Side-chain choices in a minibinder against YmgB/AriR

The target is the biofilm development protein YmgB/AriR.

Target sequence: MGIPGQALQNTHETLSQIIGKGIMELHRQGVDIQLGNLLAYLTGEQEKESDEARRFFIDLAIGLLSI

Starting binder sequence: MSAREYVKKNSKKLALQFHKVERLKGEGKISQKTKNKFQEVIALMIELQEPGLSEKEEERLMEANEKAMDEVEKMLEEDEAQ

Co-folded model of the target and the binder:
Amino acid sequence: MGIPGQALQNTHETLSQIIGKGIMELHRQGVDIQLGNLLAYLTGEQEKESDEARRFFIDLAIGLLSI
Amino acid sequence: MSAREYVKKNSKKLALQFHKVERLKGEGKISQKTKNKFQEVIALMIELQEPGLSEKEEERLMEANEKAMDEVEKMLEEDEAQ
Repeated sequence: MGIPGQALQNTHETLSQIIGKGIMELHRQGVDIQLGNLLAYLTGEQEKESDEARRFFIDLAIGLLSI
Repeated sequence: MSAREYVKKNSKKLALQFHKVERLKGEGKISQKTKNKFQEVIALMIELQEPGLSEKEEERLMEANEKAMDEVEKMLEEDEAQ
């Protein structure tokens, strides 16, 4: 629940958290930090995610990184 | 078409709209009405993810979102041109 004028900032913060976690996980696993590896990781996380809102934001992150 | 298929089909367009919204916001060119309409798009996309939607509810939400995304596209063009 947020102030209406804050929705875009909240979306940006959520995407940053998703992408940042993915980069940290690649690093922990010793996987090269490359776009293809991040996209594959995020795709796998989206397939496992049960929360529909979270799945939506992961998909948006994948889309943003692919343009 | 199902809500899931609709959302996936529109994911690239949504990402492009989000990117342009953020760019224009940083440039100080985005209008409040464009921000409000894009927030409506995000809310509709989240509603389309809800489990248990009837076929009628999905159709209504997809139609509303299609209109809202079209309106955002025009508003972004107007904001960019100023």

All structures here are computed, and every effect on binding is a prediction that no experiment has checked.

Problem: What happens when the binder's first helix takes the mutation Ala15 to Ser?

Solution: Predicted binding is much weaker. Ala15 rests against target Gly63, whereas the serine variant cannot be placed on the target with confidence. Glycine lets a neighboring helix come very close, and such a tight spot may leave a hydroxyl without room or a hydrogen-bond partner.

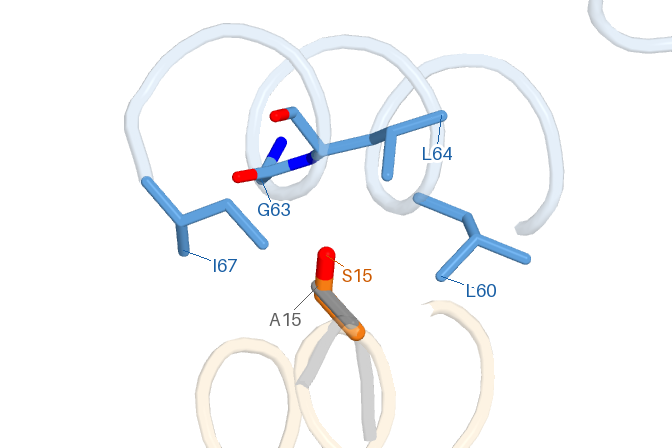
Ala15 to Ser on the earlier pose, with the old side chain gray, the new one orange, and target Leu60, Gly63, Leu64 and Ile67 blue. The close-ups each come from a single predicted structure, whose polar contacts are dashed; a bond that most other predictions lack is treated as absent in the text.

Problem: One turn along the same helix, how does binder His19 to Phe fare?

Solution: It ranks far worse than the start. His19 lies against target Ile67, and with phenylalanine no reliable complex emerges. A nonpolar ring would ordinarily suit isoleucine, so this contact does not explain the loss.

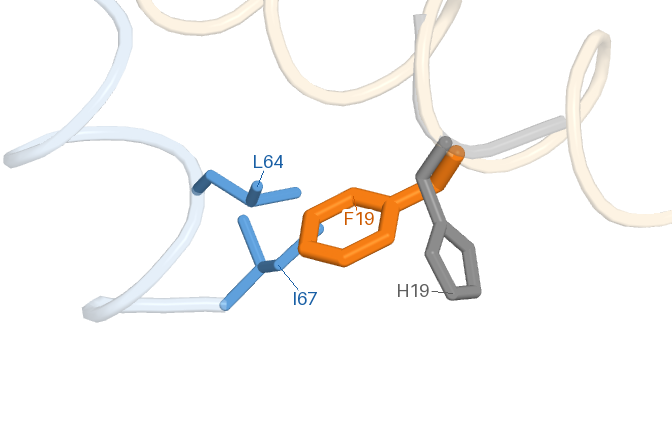
His19 to Phe on the earlier pose, with target Leu64 and Ile67.

Problem: What does Val7 to Thr do, earlier in the binder's first helix?

Solution: It is predicted to strengthen binding greatly, giving a new best design so far. Valine has no consistent partner, and the similarly sized but more polar threonine only grazes target Phe56. Binder Phe18 gains target Leu60 and binder Gln49 gains target Ala53, while binder Val21 and Lys35 leave target Leu8 and binder Ile46 leaves target Phe56. The benefit may come from this resettling of the interface.

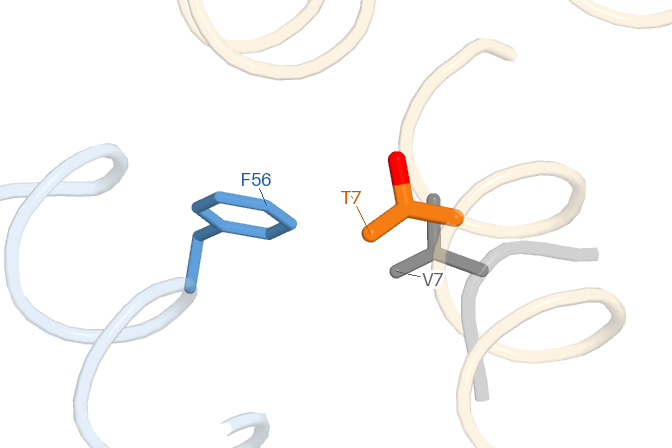
Val7 to Thr, with target Phe56.

Problem: With Thr7 carried forward, what follows from Lys8 to Asn next door?

Solution: The variant scores far below the best design so far. Binder Lys8 forms a salt bridge with target Asp59, and with asparagine the binding arrangement becomes uncertain. A shorter, neutral side chain probably cannot replace that charge pairing.

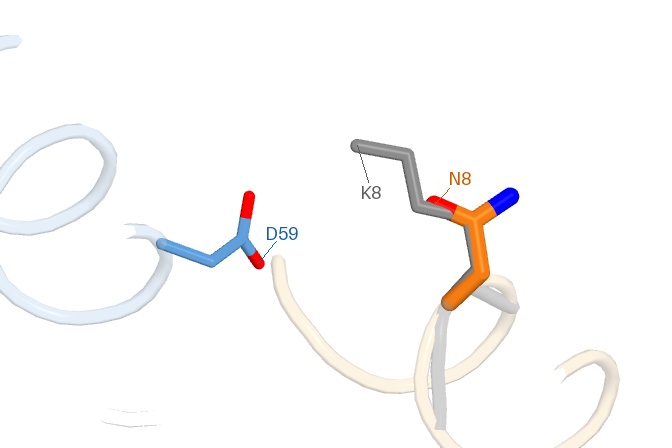
Lys8 to Asn on the earlier pose, with target Asp59.

Problem: How does binder Ala15 to Ser behave alongside Thr7?

Solution: It is again predicted to be very damaging. Alanine's fit against target Gly63 gives way to a complex that cannot be modeled reliably, suggesting that Thr7 leaves the demands of this spot unchanged.

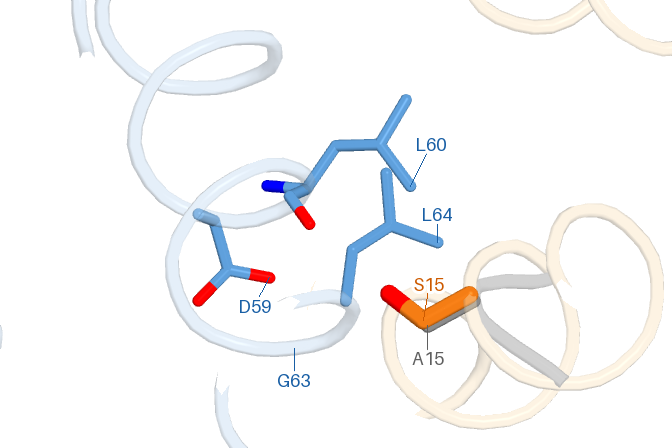
Ala15 to Ser on the earlier pose, with target Asp59, Leu60, Gly63 and Leu64.

Problem: In the binder's second helix, what is the effect of Gln49 to Tyr?

Solution: It is predicted to be tolerated, ranking about the same, and is not kept. Glutamine meets target Glu52, Ala53 and Phe56. Tyrosine keeps Glu52 and Phe56 and adds target Arg55 and Asp59, hydrogen bonding to the backbone of Arg55 and to Asp59. The binder shifts and gains some packing elsewhere, but loses its Arg4 salt bridge to target Glu52, its Ser11 hydrogen bond to target Asp59 and its Phe18 contact with target Leu8. Gains and losses plausibly cancel.

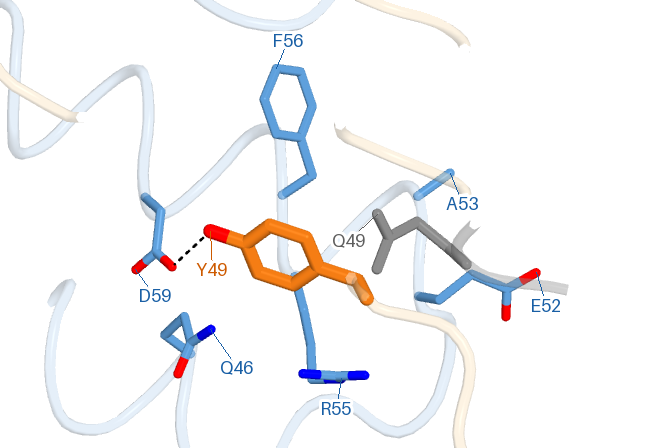
Gln49 to Tyr, with target Glu52, Ala53, Arg55, Phe56 and Asp59.

Problem: Where does binder Gln39 to Leu, also in the second helix, rank?

Solution: It ranks far worse. Gln39 sits against target Gly5 and Leu8, where a loop runs into a helix, and the leucine variant finds no convincing placement. This junction may favor an amide that can hydrogen bond over a branched hydrocarbon.

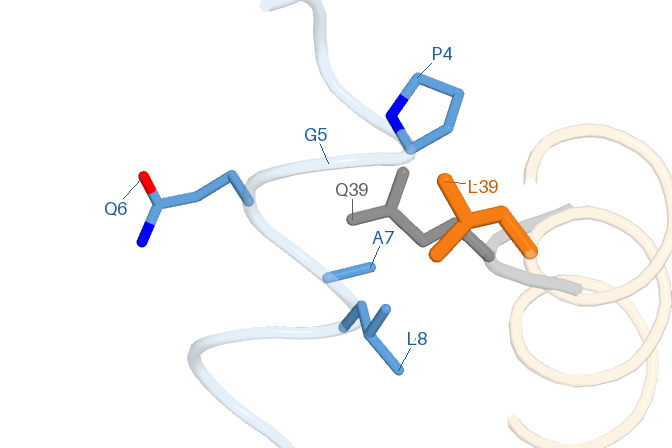
Gln39 to Leu, with target Pro4, Gly5, Gln6, Ala7 and Leu8.

Problem: What comes of binder Ile46 to Ala, two turns farther on?

Solution: Predicted binding is much weaker. Isoleucine reaches target Phe57, while alanine holds no lasting contact. Binder Gln39 picks up target Pro4, but that apparently cannot repay the loss of nonpolar packing against an aromatic ring.

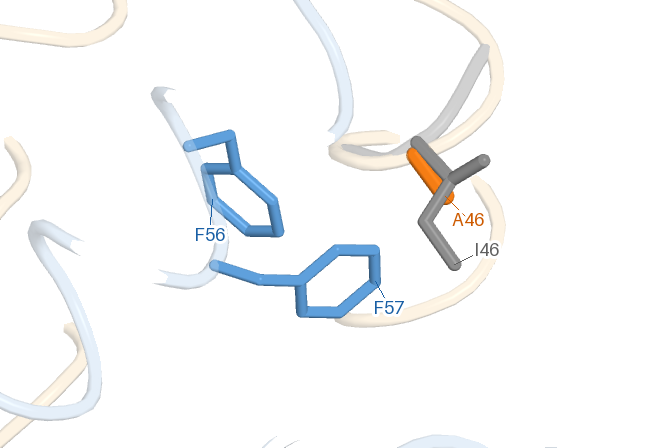
Ile46 to Ala, with target Phe56 and Phe57.

Problem: How does the binder respond to Gln49 to Trp?

Solution: It scores far below the best design so far. Tryptophan keeps target Phe56 but trades Glu52 and Ala53 for Arg55 and Asp59, without tyrosine's hydrogen bonds. Despite some new packing elsewhere, binder Arg4 loses its salt bridge and binder Phe18 loses target Leu8 and Leu60. The bulky ring may unsettle the interface while offering too little in return.

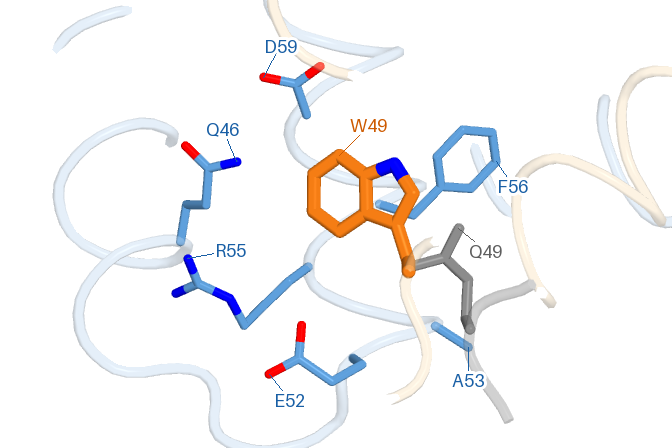
Gln49 to Trp, with target Glu52, Ala53, Arg55, Phe56 and Asp59.

Problem: What about Ala43 to Val in the binder's second helix?

Solution: This mutation is predicted to be advantageous and is carried forward. Alanine makes no regular contact, whereas valine brushes target Ala7, and binder Gln39 gains a hydrogen bond to the backbone of target Leu8. The extra bulk may help by settling the neighboring glutamine.

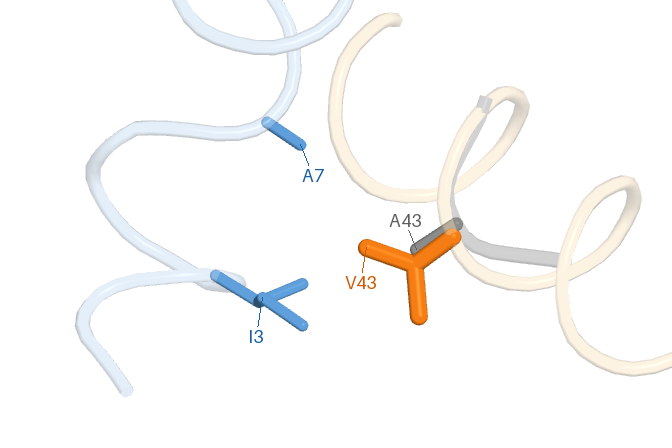
Ala43 to Val, with target Ile3 and Ala7.

Problem: With Val43 in place, how does binder Gln49 to Lys compare?

Solution: It is predicted to weaken binding sharply. Of glutamine's target partners Glu52, Ala53 and Phe56, lysine retains only Phe56. Binder Ile46 also reaches that ring, but binder Arg4 loses its salt bridge to target Glu52, and lysine forms none in its place. Adding a positive charge near an acid does not ensure that they pair.

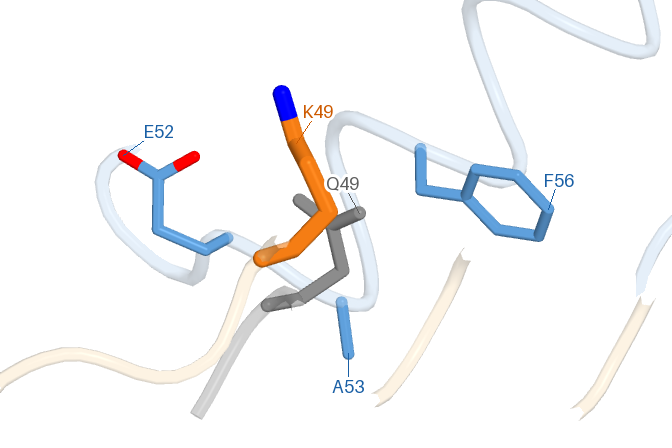
Gln49 to Lys, with target Glu52, Ala53 and Phe56.

Problem: Back in the first helix, what does binder Ala15 to Thr bring?

Solution: The design ranks far worse. Alanine nestles against target Gly63, and threonine, like serine, leaves the binder without a dependable placement. Both add size and polarity, so either property could be responsible.

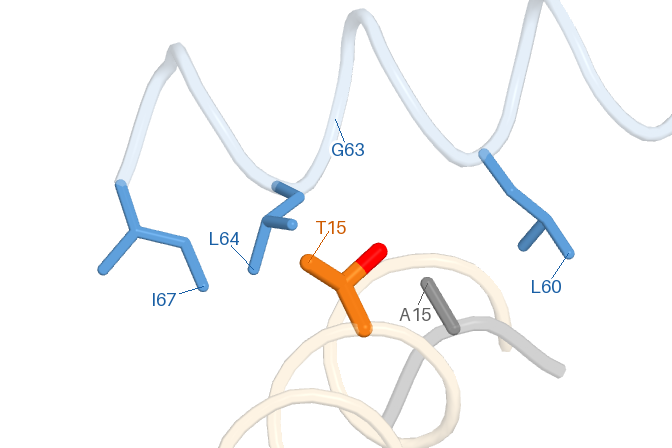
Ala15 to Thr on the earlier pose, with target Leu60, Gly63, Leu64 and Ile67.

Problem: Near the beginning of that helix, what is the result of binder Arg4 to Ser?

Solution: It is predicted to be highly damaging. Arg4 pairs with target Glu52, although it also lies near the positive target Arg55. Serine removes both attraction and repulsion, and no trustworthy complex results. The long, charged side chain seems helpful on balance.

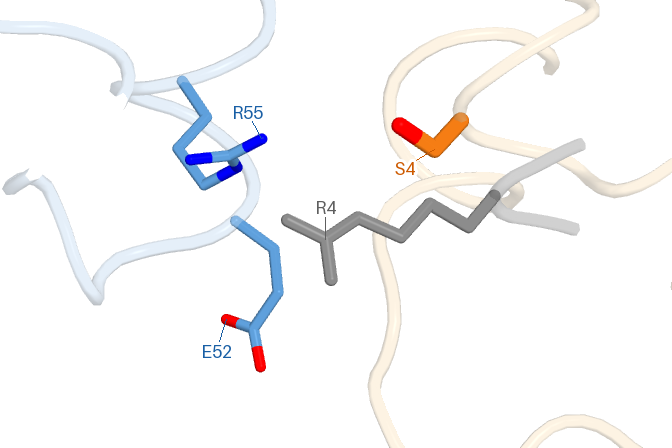
Arg4 to Ser on the earlier pose, with target Glu52 and Arg55.

Problem: How does Phe18 to Arg play out in the binder's first helix?

Solution: Predicted binding is far weaker. Phenylalanine fills a largely nonpolar patch of target Leu8, Thr11, Leu15, Leu60 and Leu64. With arginine the binder docks differently, and the new side chain touches target Ile62 and Gly63, hydrogen bonds to target Gln46 and forms a salt bridge with target Asp59. Burying a charge among leucines is costly, which likely drives the move.

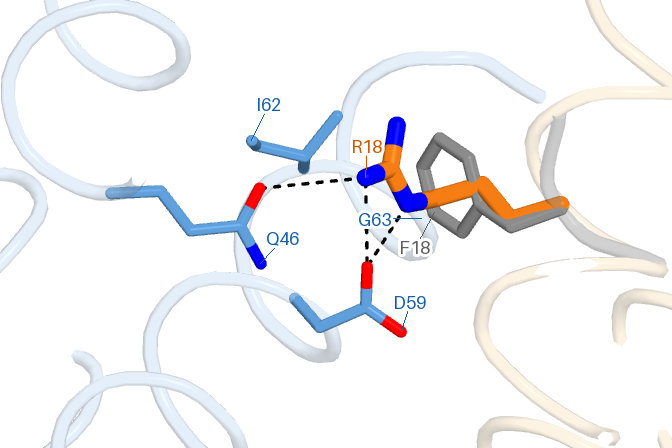
Phe18 to Arg, with the old binder laid onto the new pose, beside target Gln46, Asp59, Ile62 and Gly63.

Problem: A turn beyond that, what does binder Glu22 to Ala do?

Solution: It scores far below the best design so far. Glu22 leans on target His12, and the alanine variant has no well-defined bound position. Alanine may be too short to reach the histidine, though the lost charge could also matter.

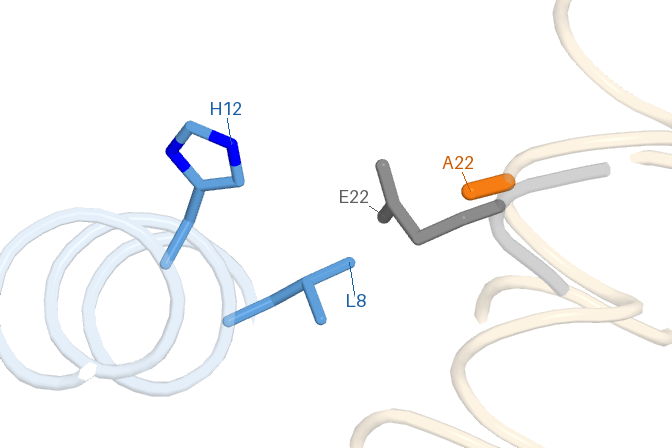
Glu22 to Ala, with target Leu8 and His12.

Problem: In the second helix, how does binder Ile42 to Leu rank?

Solution: It ranks better and becomes the best design so far. Isoleucine only skims target Ala7 and Thr11, while leucine settles against both and against target Leu8. Binder Ile46 also regains target Phe56. The two side chains are isomers, so the gain probably reflects shape, with leucine branching farther from the backbone.

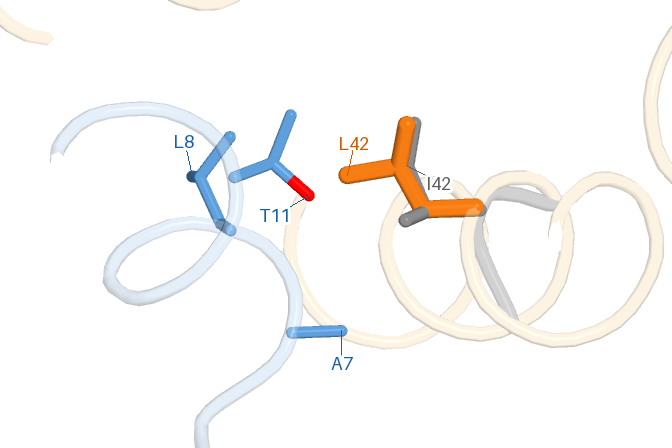
Ile42 to Leu, with target Ala7, Leu8 and Thr11.

Problem: With Leu42 retained, what follows from binder Gln49 to Phe?

Solution: Predicted binding is weaker. Phenylalanine touches the same target residues as glutamine, Glu52, Ala53 and Phe56, but binder Ile46 loses target Phe56. The ring may compete with Ile46 for that surface, and it lacks the hydroxyl that could help tyrosine offset its own losses.

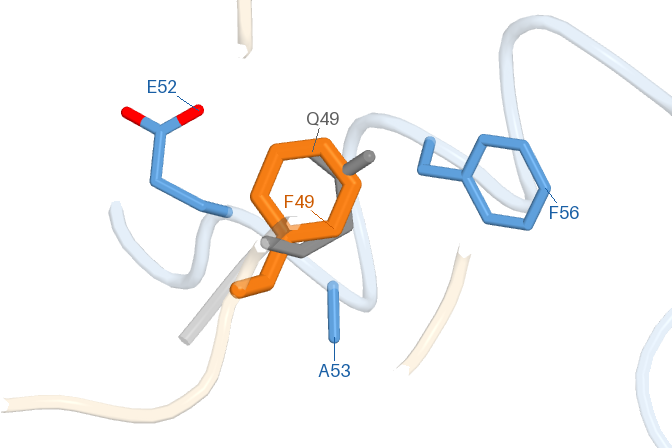
Gln49 to Phe, with target Glu52, Ala53 and Phe56.

Problem: What does Ala15 to Ser do in a binder carrying Thr7, Leu42 and Val43?

Solution: This step is predicted to weaken binding greatly. Alanine now touches target Leu64 as well as Gly63, and the serine variant again cannot be positioned with any certainty. The repeated result points to a local need for a small, nonpolar side chain.

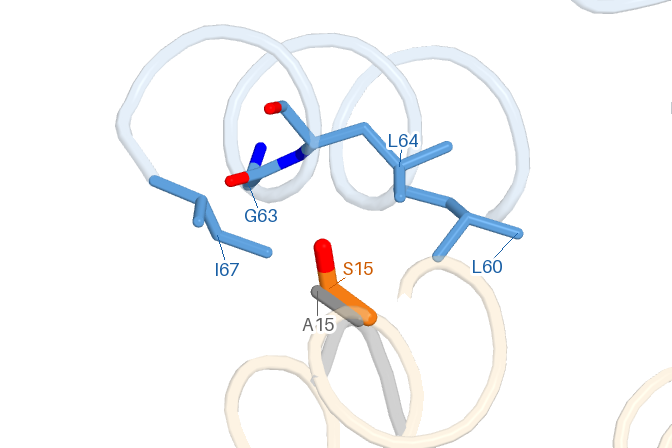
Ala15 to Ser on the earlier pose, with target Leu60, Gly63, Leu64 and Ile67.

The best design overall combines Val7 to Thr, Ala43 to Val and Ile42 to Leu. It ranks far better than the start, and its interface is predicted with confidence.

Final binder sequence: MSAREYTKKNSKKLALQFHKVERLKGEGKISQKTKNKFQEVLVLMIELQEPGLSEKEEERLMEANEKAMDEVEKMLEEDEAQ

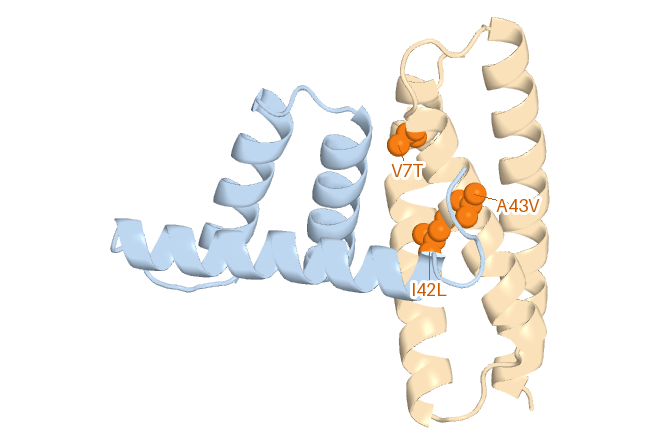
The final complex, with the target pale blue, the binder pale orange and the side chains that differ from the start as orange spheres.

Against this target, the predictions favor a closely fitted nonpolar core. On the binder's first helix, that means aromatic Phe18 among the target's leucines, small Ala15 against target Gly63, and Thr7 beside target Phe56. On the second, it means Leu42 against target Ala7, Leu8 and Thr11, Val43 by target Pro4, and Ile46 across target Phe56 and Phe57. Binder Leu14, Leu16, Phe38 and Met45 add packing, though no step tests them.

Around that core, the predictions favor keeping the binder's polar residues: Arg4 for target Glu52, His19 by target Ile67, and Gln39 for the backbone of target Leu8. Binder Lys8 and Glu22 also appear worth keeping, although their earlier contacts are absent from the final model. Binder position 49 suits glutamine and tolerates tyrosine.

The predictions disfavor serine or threonine at binder position 15, arginine at 18, phenylalanine at 19, leucine at 39, and tryptophan, lysine or phenylalanine at 49, along with the shorter side chains tried at 4, 8, 22 and 46.